A conserved serine, to which bacterial acyl carrier protein attaches its phosphopantetheine arm, marked one end of the site on this target. Beside it lay a hydrophobic helical face, followed by a stretch of helix and loop crowded with aspartates and glutamates.

Target sequence: MVLEKLKKIISEQFDIDEENITMDSSFQDDLNADSLDLVELIMAIEDEFDLEVDDDEVDKIKTVGDAVEYIQKTTDLE

Starting nanobody: EVQLVESGGGLVQAGGFLRLSCELRGSTFYGVTMAWFRQAPGKEREFVAGMYRVAEYAEFVKGRFTISRDNAKSTVYLQMSSLKPEDTAIYFCARTYVFDGIYREEYVKYWGRGTQVTVSS

Here is the predicted structure of the unmutated complex.
């Protein structure tokens, strides 16, 4: 559920097929995100899931899996 | 709807003091980074000070300004002292992200309307 929604967000922002996005995908290394891309992604996540990402947690979110786990923990979604 | 409400600006003589306040409404305040930027006429908006757990300051501040926050009031403050005519600007409150310890106006999610600070000689 969370992963499925996140894949759609990433696919649109980075113009990548959803099937090429996995829990292990690195935003910087695999998806070639720069710092502005990451900020935009965080804003999109906050809007979609109605949450605020703590500053302490931003640097810990390196992979798609990190983002999914953060969203699930913060929102109690599956 | 998220709002940033600045107050405390005004006209002050050089060497004087002002305290700016900014309340974040309509969003969670705890856990987010708040910052002050300023823009003088004809210049680009520039970082002044920012804070989440630790305060960071632009080099031109040189200990003259202090940022603080009150989580219970969802408010960030900028205590300005030893004001100079060069500090004349519109001061903007911002809810911003920080990446690698760097503040940039492109990382700002929400801007306040700004409050004018005018320092006369």

All structures and outcomes here came from computation, and none was measured in an experiment. Residues are numbered sequentially along each chain, not by an antibody scheme.

At the start, the binder's CDR3 laid Tyr97, Phe99 and Tyr107 against the hydrophobic face near that serine, target Ser35. CDR1 and CDR2 met the target's acidic stretch from Glu52 to Asp56.

## Mutant 1: R95L/Y107E

R95L/Y107E ranked worse than the starting design, which remained the running best. In CDR3, Arg95 had formed a salt bridge with target Glu52, while Tyr107 had hydrogen-bonded to target Ser35 and covered Leu36 and Val39. The mutant could not be placed reliably. Removing a positive charge and bringing a carboxylate to a hydrophobic patch were both plausible costs.

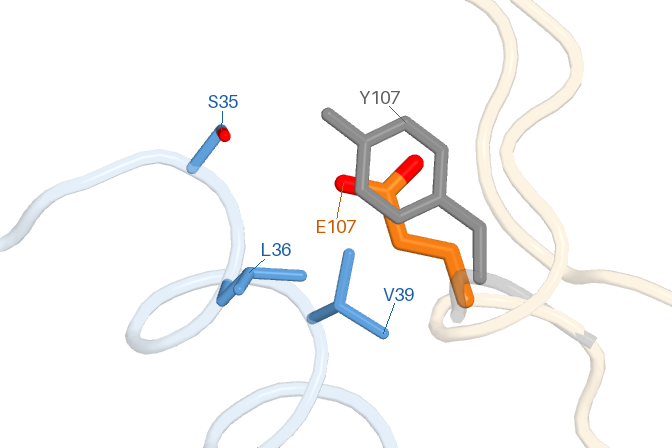
Y107E is laid onto the earlier design's pose, with the old side chain gray, the new one orange, and target Ser35, Leu36 and Val39 blue. In every panel, a dashed line is a polar contact in that particular model; the text follows the consensus of the predictions, so the two can differ.

## Mutant 2: T28K/V32I

With T28K/V32I in CDR1, predicted affinity increased, and both swaps were kept. Thr28 had only grazed target Glu52. Lys28 rested against it, hydrogen-bonded to its backbone and made a salt bridge with target Asp54. Binder Ile32, like the valine before it, hardly reached the target. The contacts suggested that a long, positive side chain suited this acidic loop, although neither swap was tested alone.

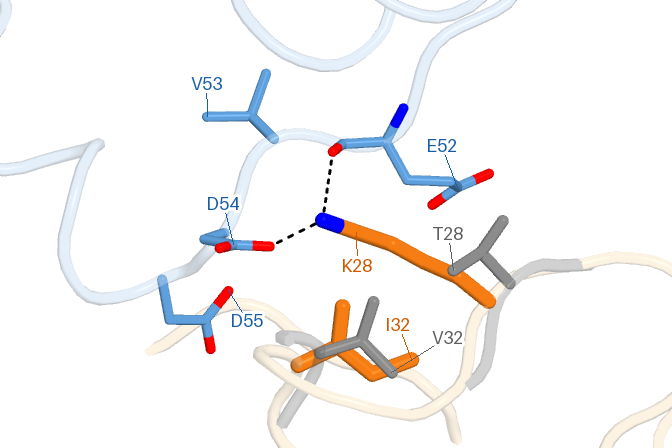
T28K and V32I are shown with target Glu52, Val53, Asp54 and Asp55.

## Mutant 3: K28S/Y52R

K28S/Y52R decreased predicted affinity and was dropped. It removed both the lysine paired with target Asp54 and the CDR2 tyrosine that had lain against target Asp55 and hydrogen-bonded to Asp56. No dependable model of the complex emerged. Serine could not have kept the salt bridge, but the share of each swap in the loss was unknown.

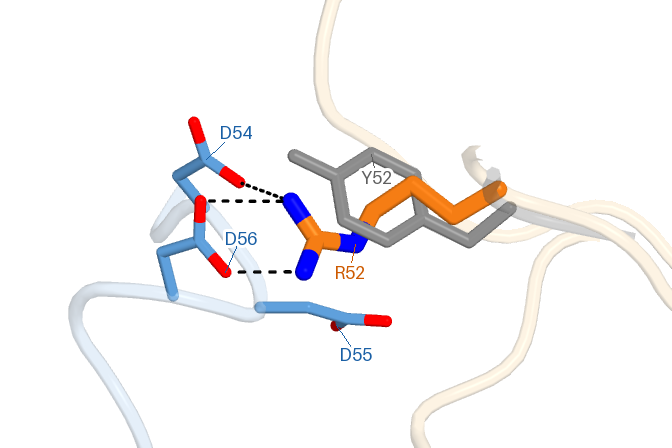
Y52R is shown near target Asp54, Asp55 and Asp56.

## Mutant 4: S27Y/K109R

S27Y/K109R ranked better and became the running best. In CDR1, Ser27 had hydrogen-bonded to target Glu52; the larger Tyr27 lay against Glu52 and Glu46 and hydrogen-bonded to the latter. In CDR3, Arg109 kept the lysine's contact with target Met43 and its salt bridge to Glu46, and also paired with Asp47. Elsewhere, binder Arg95 gained a hydrogen bond to the backbone of target Val53. The ring's reach and arginine's broad charged group may both have helped.

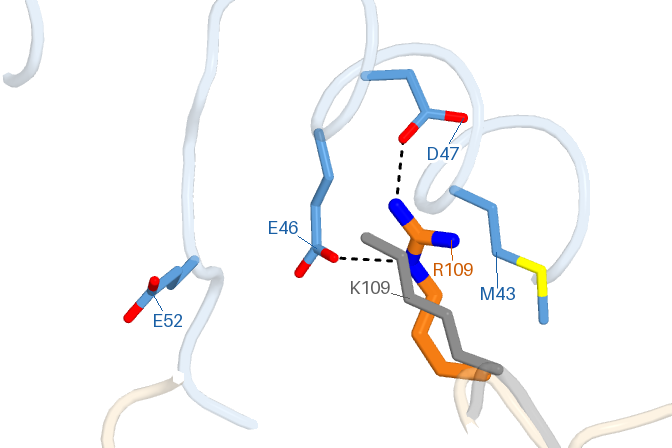
K109R is shown with target Met43, Glu46, Asp47 and Glu52.

## Mutant 5: G26Q/I32R

Predicted affinity decreased with G26Q/I32R, so the running best stood. In CDR1, Gln26 stayed as peripheral as the glycine. Arg32 went well beyond the isoleucine's faint contacts, hydrogen-bonding to the target backbone at Glu52 and Val53 and pairing with Asp54. However, binder Lys28 lost its own salt bridge to Asp54, and Tyr97 left target Met43. The arginine may have competed for a carboxylate that already had a partner.

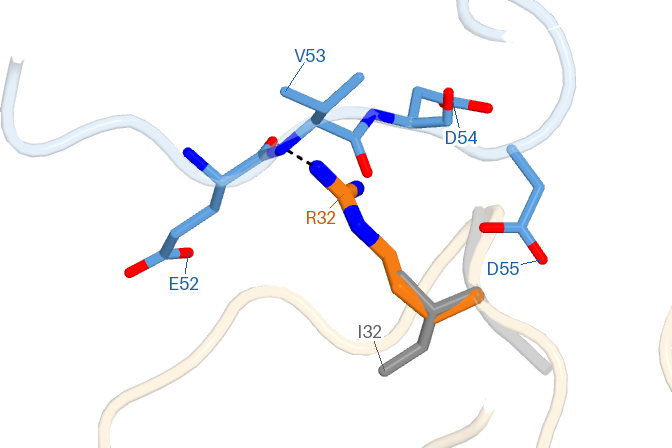
I32R is shown beside target Glu52, Val53, Asp54 and Asp55.

## Mutant 6: G31N

G31N left predicted affinity essentially unchanged and was not carried forward. In CDR1, Asn31 preserved the glycine's hydrogen bond with target Asp55 and added contact with Asp54. That bond joined backbone to backbone, which may explain why a new side chain was tolerated.

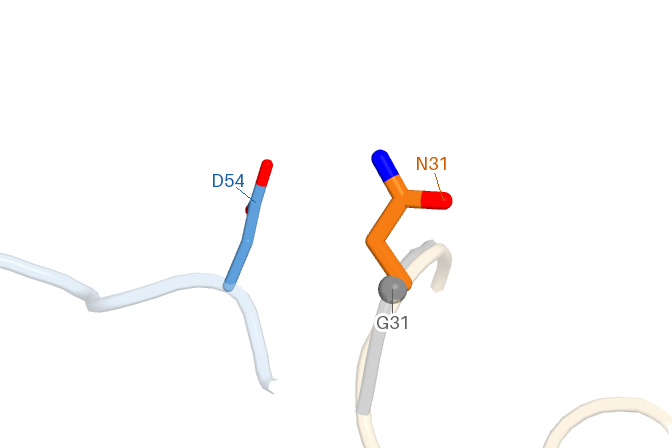
G31N is shown next to target Asp54.

## Mutant 7: E106D/Y107R

The CDR3 pair E106D/Y107R ranked worse and was set aside. Asp106 settled against target Leu36, which the glutamate had only brushed. Tyr107 had covered target Ser35, Leu36 and Val39; Arg107 hydrogen-bonded to the serine and still touched the others. Binder Tyr27 and Tyr97 lost packing against target Glu46 and Val58, respectively. A ring probably suited this hydrophobic patch better than a charge, though E106D could also have contributed.

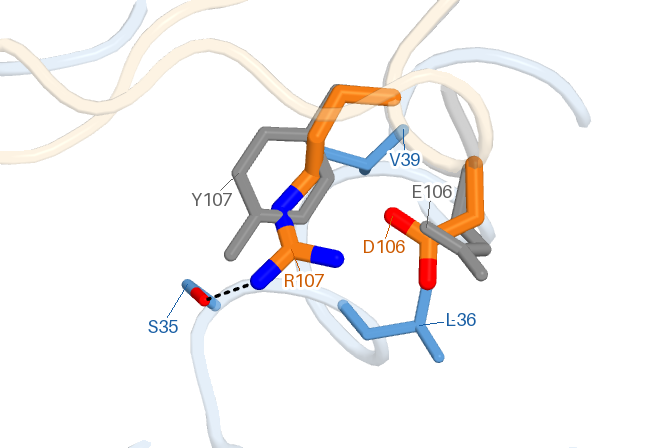
Y107R and E106D are shown with target Ser35, Leu36 and Val39.

## Mutant 8: G31N/Y52R

G31N/Y52R increased predicted affinity, and both swaps entered the running best. Binder Tyr52 had engaged only target Asp56. Arg52 formed salt bridges with Asp56 and Asp59, lay against Asp55 and hydrogen-bonded to its backbone. Binder Asn31 kept the glycine's backbone bond, touched target Asp54 and hydrogen-bonded to Asp56.

Because G31N alone had been neutral, the arginine appeared to make the difference, at least alongside Asn31, presumably by complementing the aspartate cluster. The decrease in mutant 3 may therefore have reflected the loss of Lys28 or the different surrounding sequence.

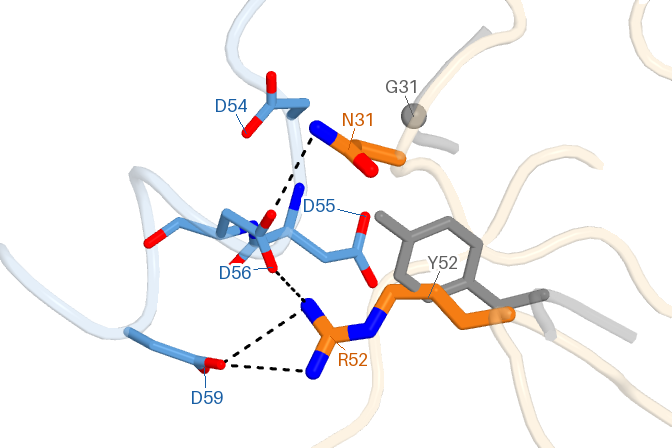
Y52R and G31N are shown with target Asp54, Asp55, Asp56 and Asp59.

## Mutant 9: R53M/R95N

R53M/R95N ranked far worse and was discarded. In the running best, Arg53 of CDR2 paired with target Asp56, while Arg95 of CDR3 paired with target Asp55 and hydrogen-bonded to the Val53 backbone. The mutant's placement was too uncertain to read contacts from. Withdrawing positive charge from so acidic a surface was a likely cause, but the two positions need not have mattered equally.

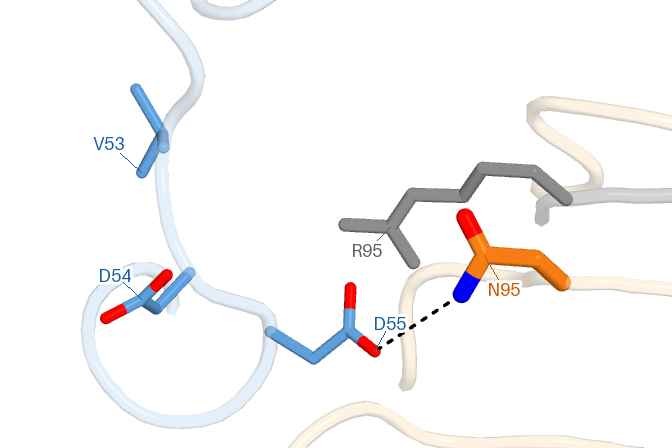
R95N is shown near target Val53, Asp54 and Asp55.

## Mutant 10: Y27S/R109K

Y27S/R109K, which restored two starting residues, sharply decreased predicted affinity and was not kept. Binder Ser27 returned to its hydrogen bond with target Glu52, giving up the tyrosine's hold on Glu46. Binder Lys109 retained target Met43 and Glu46 but lost Asp47. In CDR1, Lys28 and Ile32 also stopped packing against target Asp54. This reversal supported the pair from mutant 4 without separating its members.

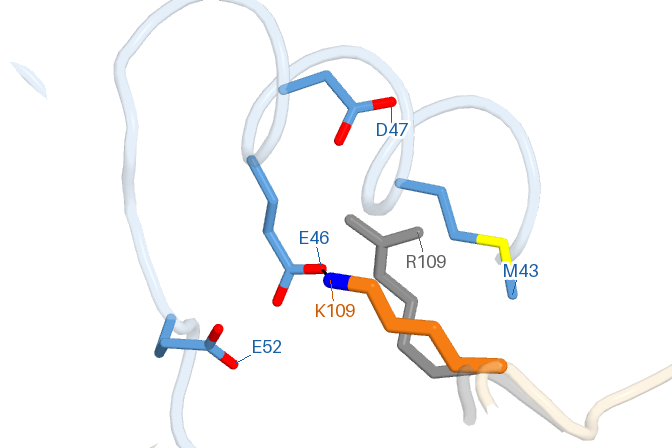
R109K is shown with target Met43, Glu46, Asp47 and Glu52.

## Mutant 11: Y27S/R109Y

Y27S/R109Y ranked far worse than the running best, which stayed in place. There was no trustworthy pose to inspect. Tyrosine could not have reproduced the salt bridges from binder Arg109 to target Glu46 and Asp47, but Y27S, shared with the previous mutant, might also have accounted for much of the loss.

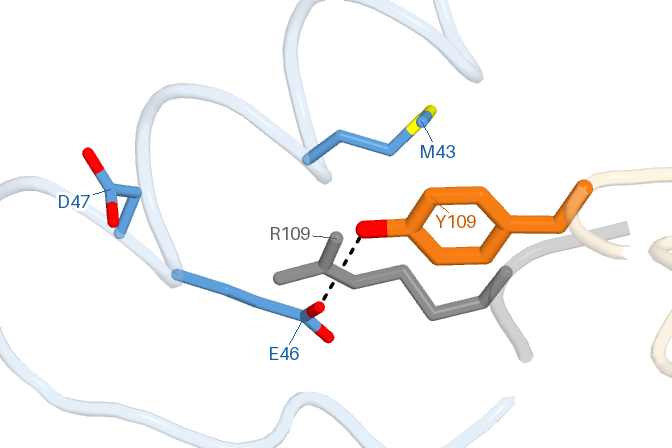
R109Y is shown near target Met43, Glu46 and Asp47.

## Mutant 12: R95K

R95K alone caused a large decrease in predicted affinity, so the arginine stayed. Binder Arg95 had bonded to both the backbone of target Val53 and the carboxylate of Asp55, whereas Lys95 scarcely reached Asp55. Other contacts went too, including the salt bridge from binder Arg52 to target Asp59. Since the charge was unchanged, the position seemed to need the reach and hydrogen-bonding geometry of arginine's guanidinium group.

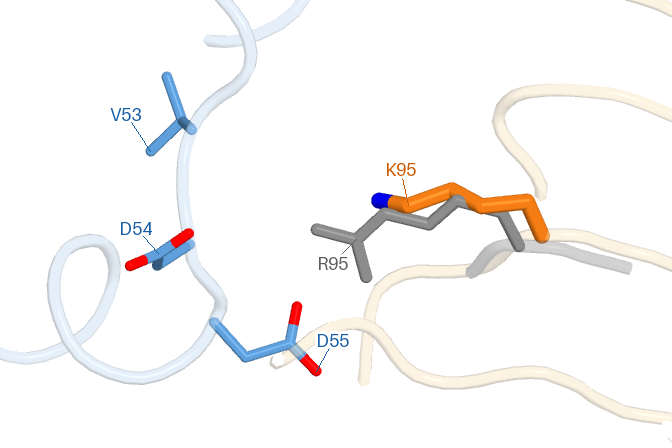
R95K is shown with target Val53, Asp54 and Asp55.

## Mutant 13: R53Y

R53Y ranked better and was adopted. In CDR2, the arginine's salt bridge to target Asp56 gave way to a tyrosine that both hydrogen-bonded to that residue and rested against it, while binder Asn31 lost its hydrogen bond there. With binder Arg52 already offering Asp56 a countercharge, a polar ring may have been worth more than further charge. In hindsight, this made R95N the likelier culprit in mutant 9.

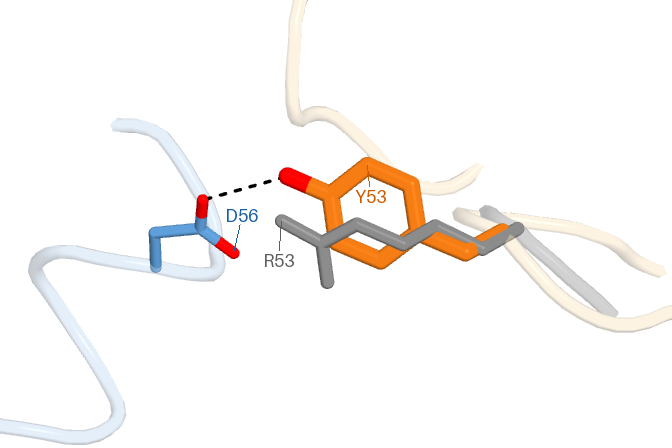
R53Y is shown beside target Asp56.

## Mutant 14: Y53F/F99M

Y53F/F99M ranked about level with the running best and did not replace it. Lacking the hydroxyl, binder Phe53 had no lasting contact with the target, though Asn31 regained its hydrogen bond to target Asp56. In CDR3, Met99 covered target Ser35, Leu38 and Val39 as the phenylalanine had, but missed Val58. Asn31 may have compensated at one site while methionine served adequately at the other, although opposing effects could not be excluded.

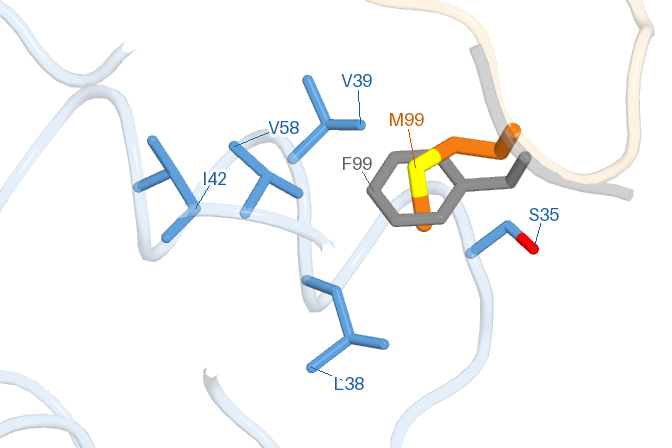
F99M is shown with target Ser35, Leu38, Val39, Ile42 and Val58.

## Mutant 15: Y27F/Y107F

Removing hydroxyls through Y27F/Y107F decreased predicted affinity, and both tyrosines were retained. Binder Phe27 still lay against target Glu52 but lost the hydrogen bond and packing with Glu46. Binder Phe107 covered target Ser35 and Val39 just as the tyrosine had. The contacts thus pointed toward position 27, though no single swap confirmed it.

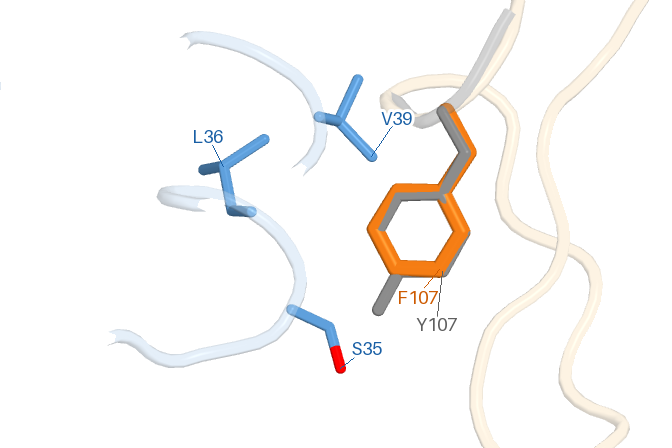
Y107F is shown with target Ser35, Leu36 and Val39.

## Mutant 16: T96E/R109K

T96E/R109K, both in CDR3, ranked far worse and was rejected. Glu96, like the threonine, only skimmed target Asp55. This time Lys109 kept the arginine's contact with target Met43 and its salt bridges to Glu46 and Asp47. Binder Tyr97 lost a hydrogen bond to the backbone of target Val53 and regained Met43. These small changes did not explain so large a drop; repulsion between Glu96 and the acidic surface was one possibility.

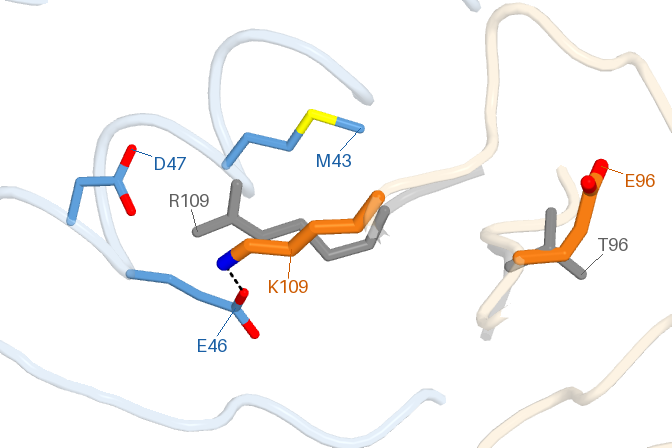
R109K and T96E are shown with target Met43, Glu46 and Asp47.

## The final design and its lessons

The overall best was mutant 13, which carried S27Y/T28K/G31N/V32I/Y52R/R53Y/K109R. It ranked far better than the start, and its interface was predicted with confidence.

Final sequence: EVQLVESGGGLVQAGGFLRLSCELRGYKFYNITMAWFRQAPGKEREFVAGMRYVAEYAEFVKGRFTISRDNAKSTVYLQMSSLKPEDTAIYFCARTYVFDGIYREEYVRYWGRGTQVTVSS

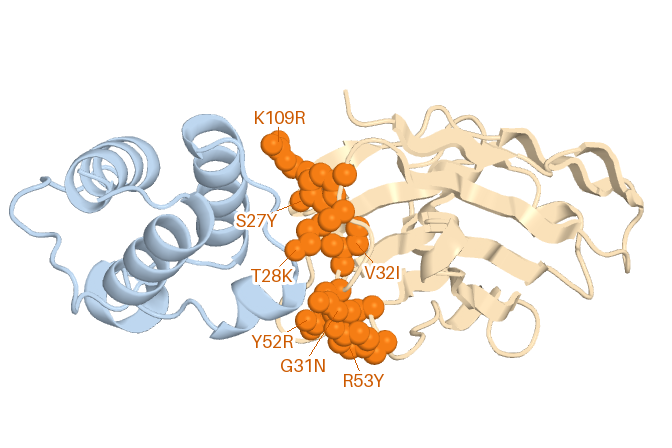
The whole final complex is shown with the target pale blue, the binder pale orange, and side chains that differ from the start as orange spheres.

The predictions favored long, positive side chains spread across the target's carboxylates. The clearest case was binder Arg95, at target Asp55 and the Val53 backbone, where even lysine fell far short. Binder Arg52 served target Asp56 and Asp59, Lys28 served target Asp54, and Arg109 served target Glu46 and Asp47, though each arrived with another swap. Tyrosines at binder positions 27 and 53 combined packing with hydrogen bonds to target Glu46 and Asp56, respectively.

Over the target's hydrophobic face, the favored designs kept binder Tyr97, Phe99 and Tyr107. Tyr97 was never varied, and methionine appeared tolerable at 99.

The changes to avoid, judged mostly from paired swaps, were replacing binder Arg95, Tyr27, Lys28 or Arg109, putting either charge at 107, adding an acid at 96, and crowding Lys28 with an arginine at 32. Acidic as this target was, the predictions favored added positive charge only where it reached a carboxylate without displacing an existing salt bridge.